Antibody Fv design against an EsaB/YukD family protein from Lachnospiraceae

The binder covers a patch of this EsaB/YukD family protein made up of an exposed strand, one face of the neighbouring helix and the loops at either end. All structures and outcomes here are predictions, and none has been checked by experiment.

Target sequence: MILVDIYIPSVDKNYDFQVNENISVDNLTMEISEMIGNETKSGKIRETEDFMLCSLDQNKVLKKYNTLKDCGIKNGSRLMLV

Starting Fv: VH: QVQLQESGPGLVKPSETLSLTCTVSGGSISDDKYYWGWIRQPPGKGLEWIGSIYYRGRTYYNPSLKSRVTISVDTSKNQFSLKMNSMTAADTAVYYCARLRPPSIMKRPDDDDDHFHYWGQGTLVTVSS VL: QSALTQPPSVSGAPGQRVAISCTGSSANIGAGFSVHWYQQLPRTAPKLLIYGNDKRASGVPDRFSGSQSGTSASLVITGLQPEDEADYFCQSLDSTDRAEVFGTGTKVTVL

In silico complex, binder last:
């Protein structure tokens, strides 16, 4: 498990998550999108394929089917979901 | 304390639609921590997840059942419902409603560890001509 | 994978240790989704026993423990008691459509 900070511009919030670093970017974005829909009471979330997970530290979009570990994501990494 | 109770017919004819309702008491369906689910168990067999709904209407369905299942919520009645079309003898089972927190891959550091799952008593639905 | 694989039955004498395996795939347990365990006594609804791989639900004795490694999980009962005779089911989440997946179930018999 690693601790990551994820900024989500659509709700203008930062979140700290403990995540398994062996998860794919795709699975993480899906679970985040579910959480946003539940918390913000929007009742609707975008499909996973519409989201991009970006590293603010590496200044790049993370590859959808790579793990966080393959992408070099570590404790304290700063991410953004757009 | 949260309690769940299934209601609906115990006998359904082949090709007809099953309609079940789960009434929630001692708590609110509007709790944003939980999903409200339907699970079934054929006599002497294992558990099969049918689907789940968040109170604002977002649903997740078992891919093998998705084409004939609809789950809905009525927050004004504190109820959620299952409709399953085209029933066959293979659909004979005990049907449970439940308040669940599904397995996940992430957790907030400040999240509480409250994982109370509540299940209804179950209702036997027999599909017979 | 439409179900996680469990042995159909395990047995032990009172006081012994039994272990129940739960085998998934890279699309569920191996993708990092946690495992829940349920106990089902005869003619009753299932009850949450273990959640998040290894955390005991409220009121569950410490002789129940869970673990996860790779694509599999395990439930261990130490100091087996007559009241532990029940069916046990694991559950995880599959990355395909975020489907909840139960194990095939294991009957524990106390000799």
């Amino acid at each position: 498990m690693i601790l990551v900070d994820i900024y989500i511009p659509s709700v203008d919030k930062n979140y700290d998550f403990q995540v398994n670093e062996n998860i794919s970017v795709d699975n993480l974005t899906m679970e985040i999108s579910e959480m946003i829909g539940n918390e913000t009471k929007s009742g609707k979330i975008r499909e996973t394929e519409d989201f991009m997970l970006c590293s603010l530290d590496q200044n790049k979009v993370l590859k959808k089917y790579n793990t966080l570990k393959d992408c070099g994501i570590k404790n304290g990494s700063r991410l953004m979901l757009v | 304390q949260v309690q769940l109770q299934e209601s609906g017919p115990g006998l359904v004819k082949p090709s007809e639609t099953l309609s079940l309702t789960c009434t929630v008491s001692g708590g609110s369906i509007s709790d944003d921590k939980y999903y409200w689910g339907w699970i079934r168990q054929p006599p002497g067999k294992g558990l099969e997840w049918i689907g789940s709904i968040y109170y604002r209407g977002r649903t997740y369905y078992n891919p093998s059942l998705k084409s004939r299942v609809t789950i809905s919520v009525d927050t004004s009645k504190n109820q959620f419902s299952l409709k399953m079309n085209s029933m066959t003898a293979a659909d004979t089972a005990v049907y449970y409603c439940a308040r669940l927190r599904p397995p996940s891959i992430m957790k907030r550091p400040d999240d509480d560890d409250d994982h109370f799952h509540y299940w209804g008593q179950g209702t036997l639905v027999t599909v017979s001509s | 994978q439409s179900a996680l694989t469990q042995p159909p039955s395990v047995s032990g004498a009172p006081g012994q240790r039994v272990a129940i395996s739960c085998t998934g795939s890279s699309a569920n347990i191996g993708a990092g989704f946690s495992v829940h365990w349920y106990q089902q006594l005869p003619r009753t609804a299932p009850k949450l026993l273990i959640y998040g791989n290894d955390k005991r639900a409220s009121g569950v004795p410490d002789r129940f423990s869970g673990s996860q490694s790779g694509t599999s999980a395990s439930l261990v009962i130490t100091g087996l008691q007559p009241e532990d005779e029940a069916d046990y089911f694991c559950q995880s989440l599959d990355s395909t459509d975020r489907a909840e997946v139960f194990g095939t179930g294991t009957k524990v018999t106390v000799l």

Numbering is sequential along each chain. Binder residues carry VH or VL, and the rest belong to the target. The strand includes Y15 to V19 and the helix N27 to T40. Each trial is compared with the working design, the best so far, which is initially the starting Fv.

Trial 1 is VL F33->H in CDR-L1, and the variant is predicted to bind less strongly. The phenylalanine only grazes N27 and E31. With histidine the Fv cannot be placed reliably, which such light contacts do little to explain.

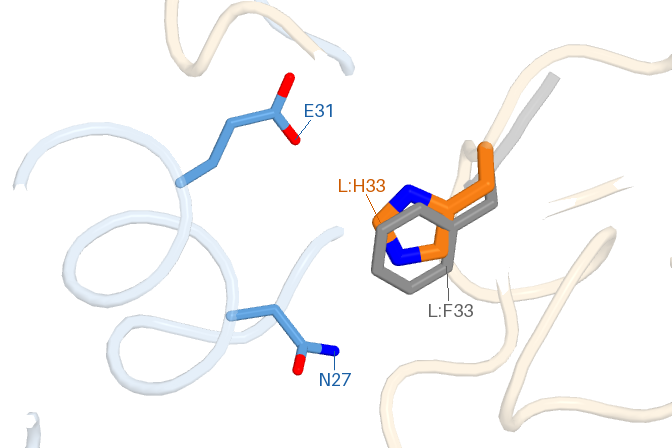
VL F33->H is overlaid on the earlier pose near N27 and E31, with the old side chain gray, the new one orange and target residues blue. Here and below, any dashes link polar atoms that lie close in one sampled model; the description keeps to bonds found in a majority of the models.

Under VH M106->R, in trial 2, modelled binding is worse. This CDR-H3 methionine lies between strand and helix, against F17, V19, E31, I32 and M35. Arginine yields no dependable pose, probably because a charge is costly in so hydrophobic a site.

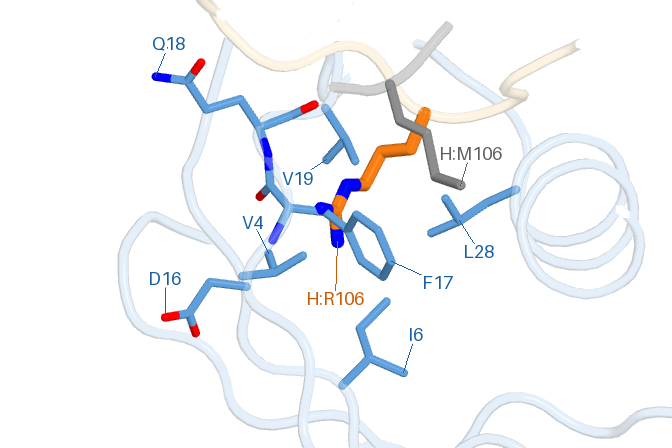
VH M106->R is overlaid on the earlier pose near F17, V19 and L28.

In trial 3, VL S95->W in CDR-L3 is expected to weaken binding. The serine just brushes N27. Tryptophan leaves the pose uncertain and may be too bulky for the start of the helix.

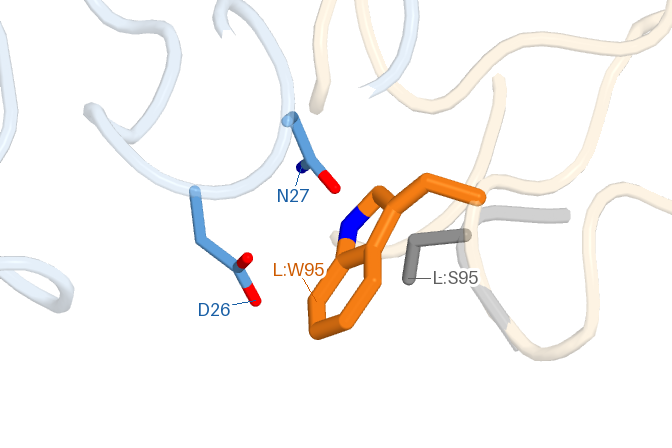
VL S95->W is overlaid on the earlier pose near D26 and N27.

Trial 4, VL R98->H in CDR-L3, would seem to lower predicted affinity. The arginine rests on E31 and forms a salt bridge with E34. Histidine, which gives no clear pose, is shorter and mostly uncharged, plausibly a poorer match for this acidic face.

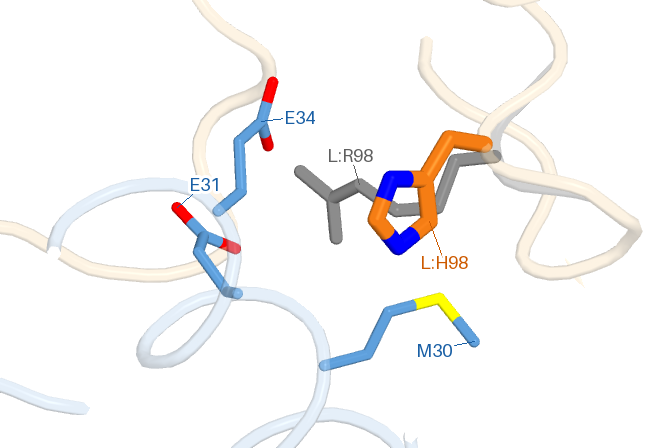
VL R98->H is overlaid on the earlier pose near M30, E31 and E34.

The VH R108->S variant of trial 5 probably binds less strongly in the model. This CDR-H3 arginine lies against Y15 and F17 and pairs with E39. Serine has neither its reach nor its charge, and the pose becomes unreliable.

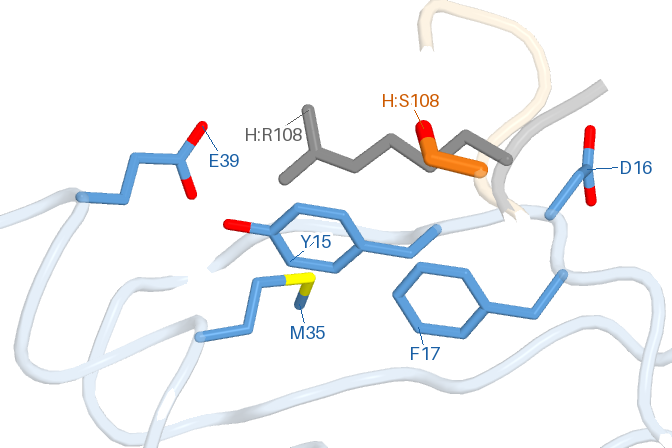
VH R108->S is shown with Y15, F17 and E39.

Under VL A31->Q, in trial 6, computed binding is worse. The CDR-L1 alanine makes only glancing contact with I23. Glutamine gives no settled pose, perhaps for lack of room beside that loop.

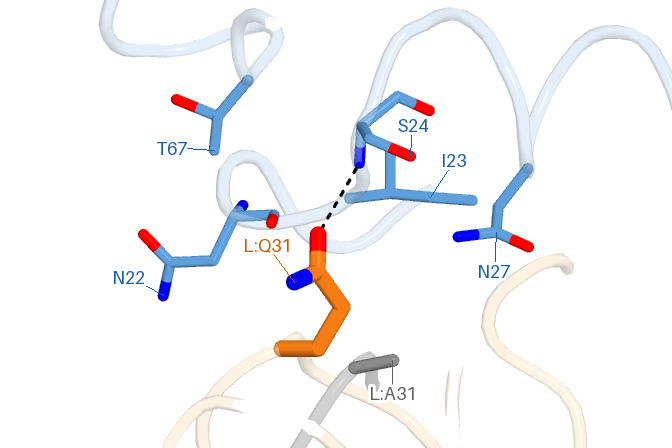
VL A31->Q is shown with N22, I23, S24 and N27.

In trial 7, VH I105->W is expected to weaken binding. The CDR-H3 isoleucine sits against I23 and E31. With tryptophan the pose is doubtful, suggesting that the ring is too large for this space.

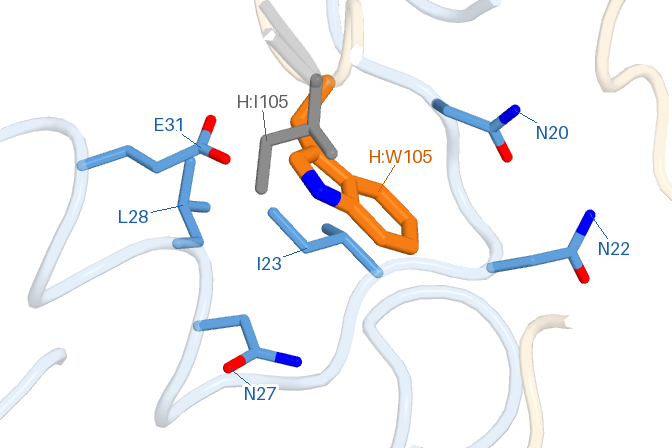
VH I105->W is shown with N20, I23 and E31.

Trial 8, VH R56->H/I105->A, would seem to leave predicted affinity far higher. In CDR-H2, VH R56 rests on K41, whereas histidine contacts G43 and hydrogen-bonds to its backbone. VH A105 keeps the I23 contact and uses its own backbone to hydrogen-bond with E31 and the backbone of N20. VH R108 moves onto M35, losing Y15 and the E39 salt bridge.

Histidine may avoid repulsion from K41, and alanine may let CDR-H3 settle closer, but neither is tested alone, so the credit is shared. The working design takes both substitutions.

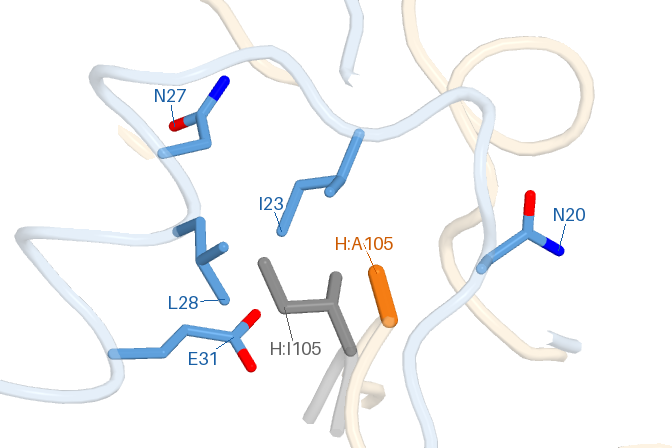
VH I105->A is shown with N20, I23 and E31.

Trial 9 makes VL F33->H in the new working design, and the variant is predicted to bind far less strongly. The phenylalanine now lies against N27, and histidine again gives no trustworthy pose. The two results suggest that a nonpolar ring suits this spot better than a smaller, polar one.

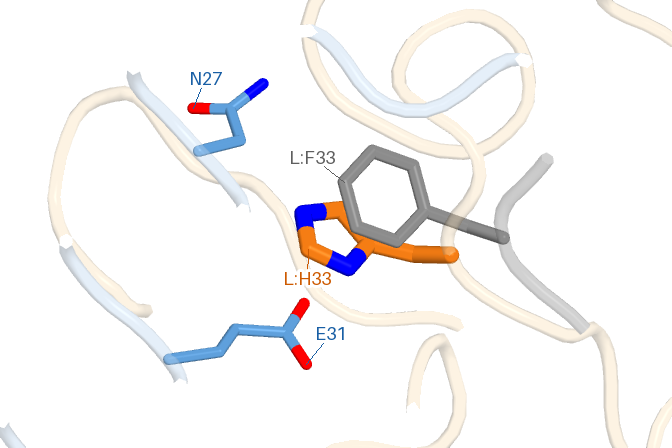
VL F33->H is shown with N27 and E31.

Under VH R108->I, in trial 10, modelled binding is far worse. The arginine here contacts M35, and isoleucine leaves the pose unresolved. Since the E39 salt bridge is already absent, its loss cannot be the reason. The length or overall charge of arginine may be what both serine and isoleucine lack.

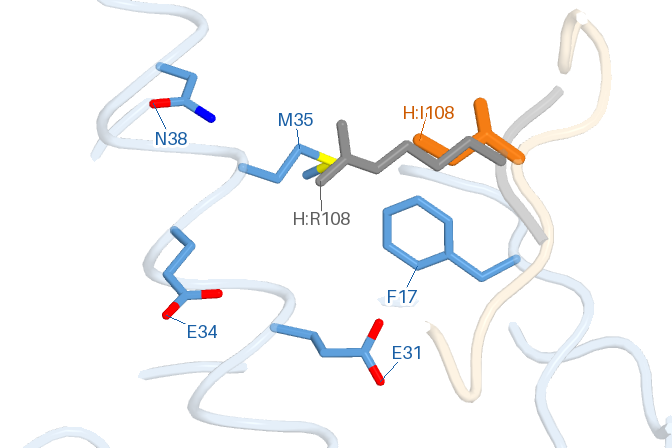
VH R108->I is shown with F17, M35 and N38.

In trial 11, VH M106->E is expected to weaken binding greatly. The methionine nestles among F17, V19, E31 and I32, while glutamate gives no reliable placement. Both charges now fare badly here, consistent with a site that needs a nonpolar occupant.

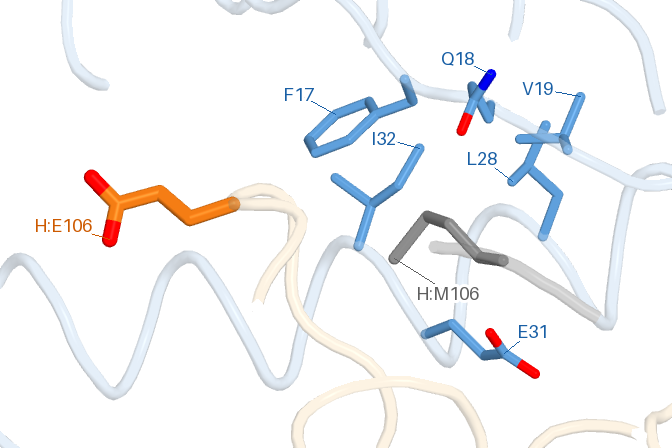
VH M106->E is overlaid on the earlier pose near F17, V19, E31 and I32.

Trial 12, VL R98->Y, would seem to leave computed affinity far lower. In this working design the arginine lies along M30, and with tyrosine no clear pose emerges. A rigid, neutral ring may be a poor substitute for a flexible cation near E31 and E34.

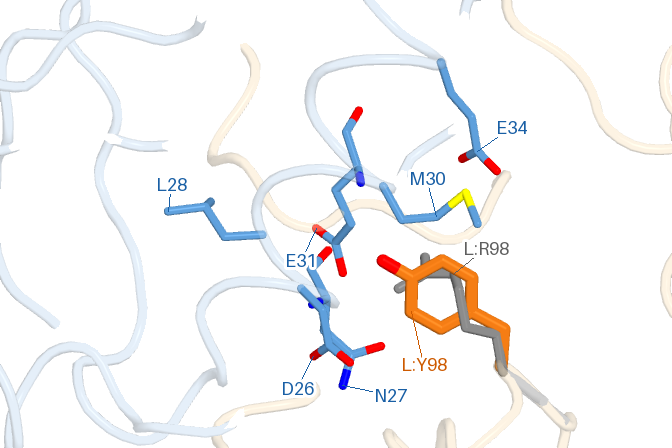
VL R98->Y is overlaid on the earlier pose near M30, E31 and E34.

The VL R98->Q variant of trial 13 probably binds far less strongly in the model. The Fv shifts, and glutamine leaves M30 to contact I23 and S24 and hydrogen-bond with N27 and the backbones of N22 and S24. Other contacts form, including a salt bridge from VH R58 to D26. However, VH K107 loses its backbone bond to Q18, VH R108 leaves M35 and VL F33 leaves N27. Taken with histidine and tyrosine, this suggests that arginine helps hold the Fv in register.

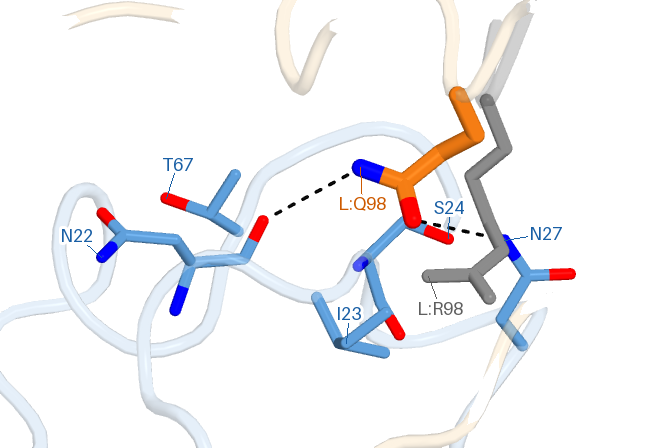
VL R98->Q is shown with N22, I23, S24 and N27, with the old binder overlaid on the new pose.

Under VH L100->M, in trial 14, predicted binding is better. Neither residue at this CDR-H3 position makes steady contact with the target. Elsewhere, VH Y55 gains a hydrogen bond to K41, VH Y60 settles against E34, and VH R108 trades M35 for Y15. The effect is presumably indirect, perhaps through how the loops fit together. The substitution joins the working design.

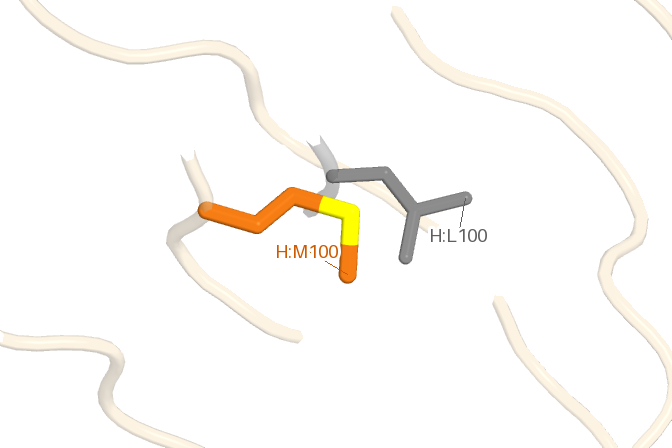
VH L100->M is shown with no target residue close enough to draw.

In trial 15, VH K107->Y/VL G32->H is expected to weaken binding greatly. The CDR-H3 lysine lies against Q18 and bonds to its backbone, and tyrosine keeps that bond while contacting M1. In CDR-L1, histidine presses on N20 and N22, where glycine only skims N20. The pose shifts, breaking hydrogen bonds from VH Y35 to E34 and N38 and from VH Y55 to K41. Added bulk may push the Fv out of position, though neither substitution can be singled out.

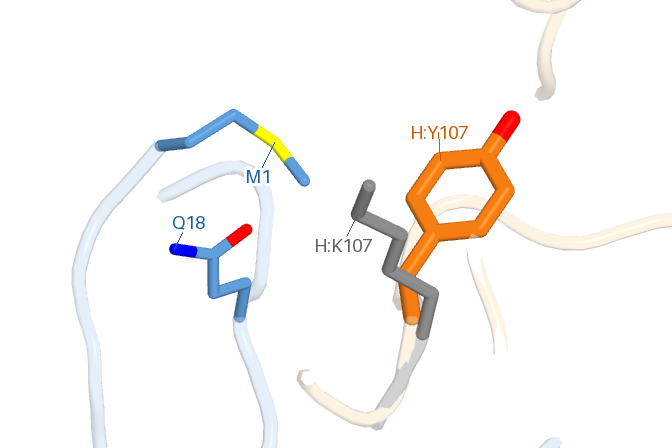
VH K107->Y is shown with M1 and Q18.

Trial 16, VH P109->L in CDR-H3, would seem to raise predicted affinity. Proline contacts only D16. Leucine touches L3, D16 and Q18 and forms a backbone-to-backbone hydrogen bond with D16, while VH R108 regains M35. Unlike proline, leucine has a backbone NH to donate, which likely helps the loop pair with the target strand. The working design keeps this substitution.

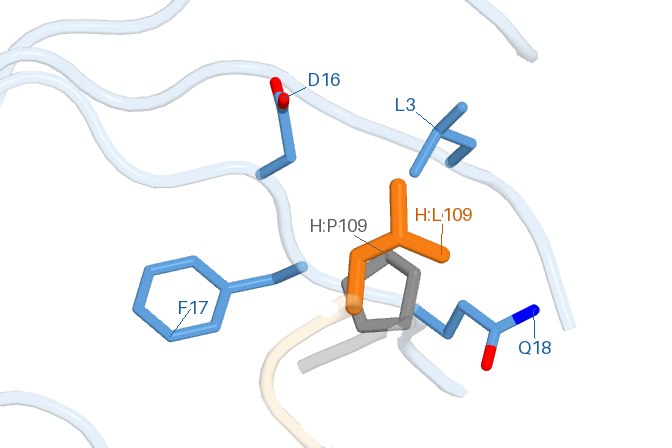
VH P109->L is shown with L3, D16 and Q18.

The VH Y35->L variant of trial 17 is predicted to bind about as strongly. The CDR-H1 tyrosine hydrogen-bonds to E34 and N38, whereas leucine scarcely reaches E34. VH Y54 takes over both hydrogen bonds, which may explain the even result, although VH K107 loses its packing against Q18. The working design retains the tyrosine.

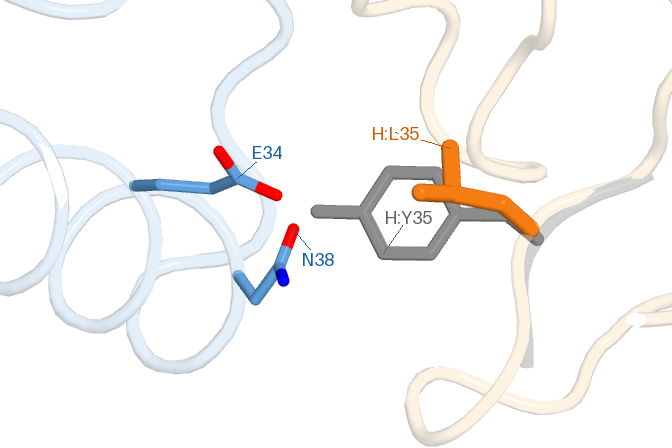
VH Y35->L is shown with E34 and N38.

The best design overall carries VH R56->H/L100->M/I105->A/P109->L with VL unchanged. Its interface is modelled with confidence, and it is predicted to bind far better than the starting Fv.

Final Fv: VH: QVQLQESGPGLVKPSETLSLTCTVSGGSISDDKYYWGWIRQPPGKGLEWIGSIYYHGRTYYNPSLKSRVTISVDTSKNQFSLKMNSMTAADTAVYYCARMRPPSAMKRLDDDDDHFHYWGQGTLVTVSS VL: QSALTQPPSVSGAPGQRVAISCTGSSANIGAGFSVHWYQQLPRTAPKLLIYGNDKRASGVPDRFSGSQSGTSASLVITGLQPEDEADYFCQSLDSTDRAEVFGTGTKVTVL

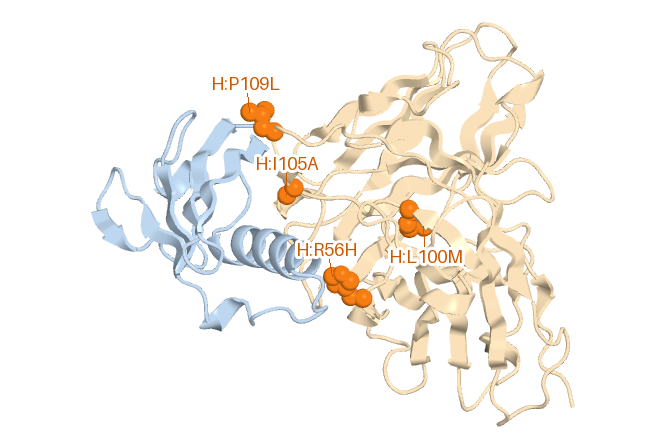
The final complex has the target in pale blue, the binder in pale orange and the side chains that differ from the start as orange spheres.

Against this target, the predictions favor a CDR-H3 that pairs with the exposed strand, with backbone bonds from VH A105, K107 and L109 to N20, Q18 and D16. VH 109 does better with leucine than proline, and VH 106 suits a nonpolar methionine among F17, V19 and I32. VH 108 prefers a long arginine, which in the final model spans Y15, F17 and M35 and pairs with E39, despite the like charge of nearby K13. A small residue at VH 105 and histidine at VH 56, beside K41 and G43, are favored as a pair, and methionine at VH 100 appears to help indirectly.

Along the helix, the models favor arginine at VL 98 for M30 and E34, phenylalanine at VL 33 for N27, M30 and E31, and hydrogen-bond partners for E34 and N38, which either VH Y35 or VH Y54 can supply. They argue against a charge at VH 106, against replacing either arginine with the neutral residues tried, and against extra bulk at VH 105, VL 31 or VL 95, or at VH 107 and VL 32 together.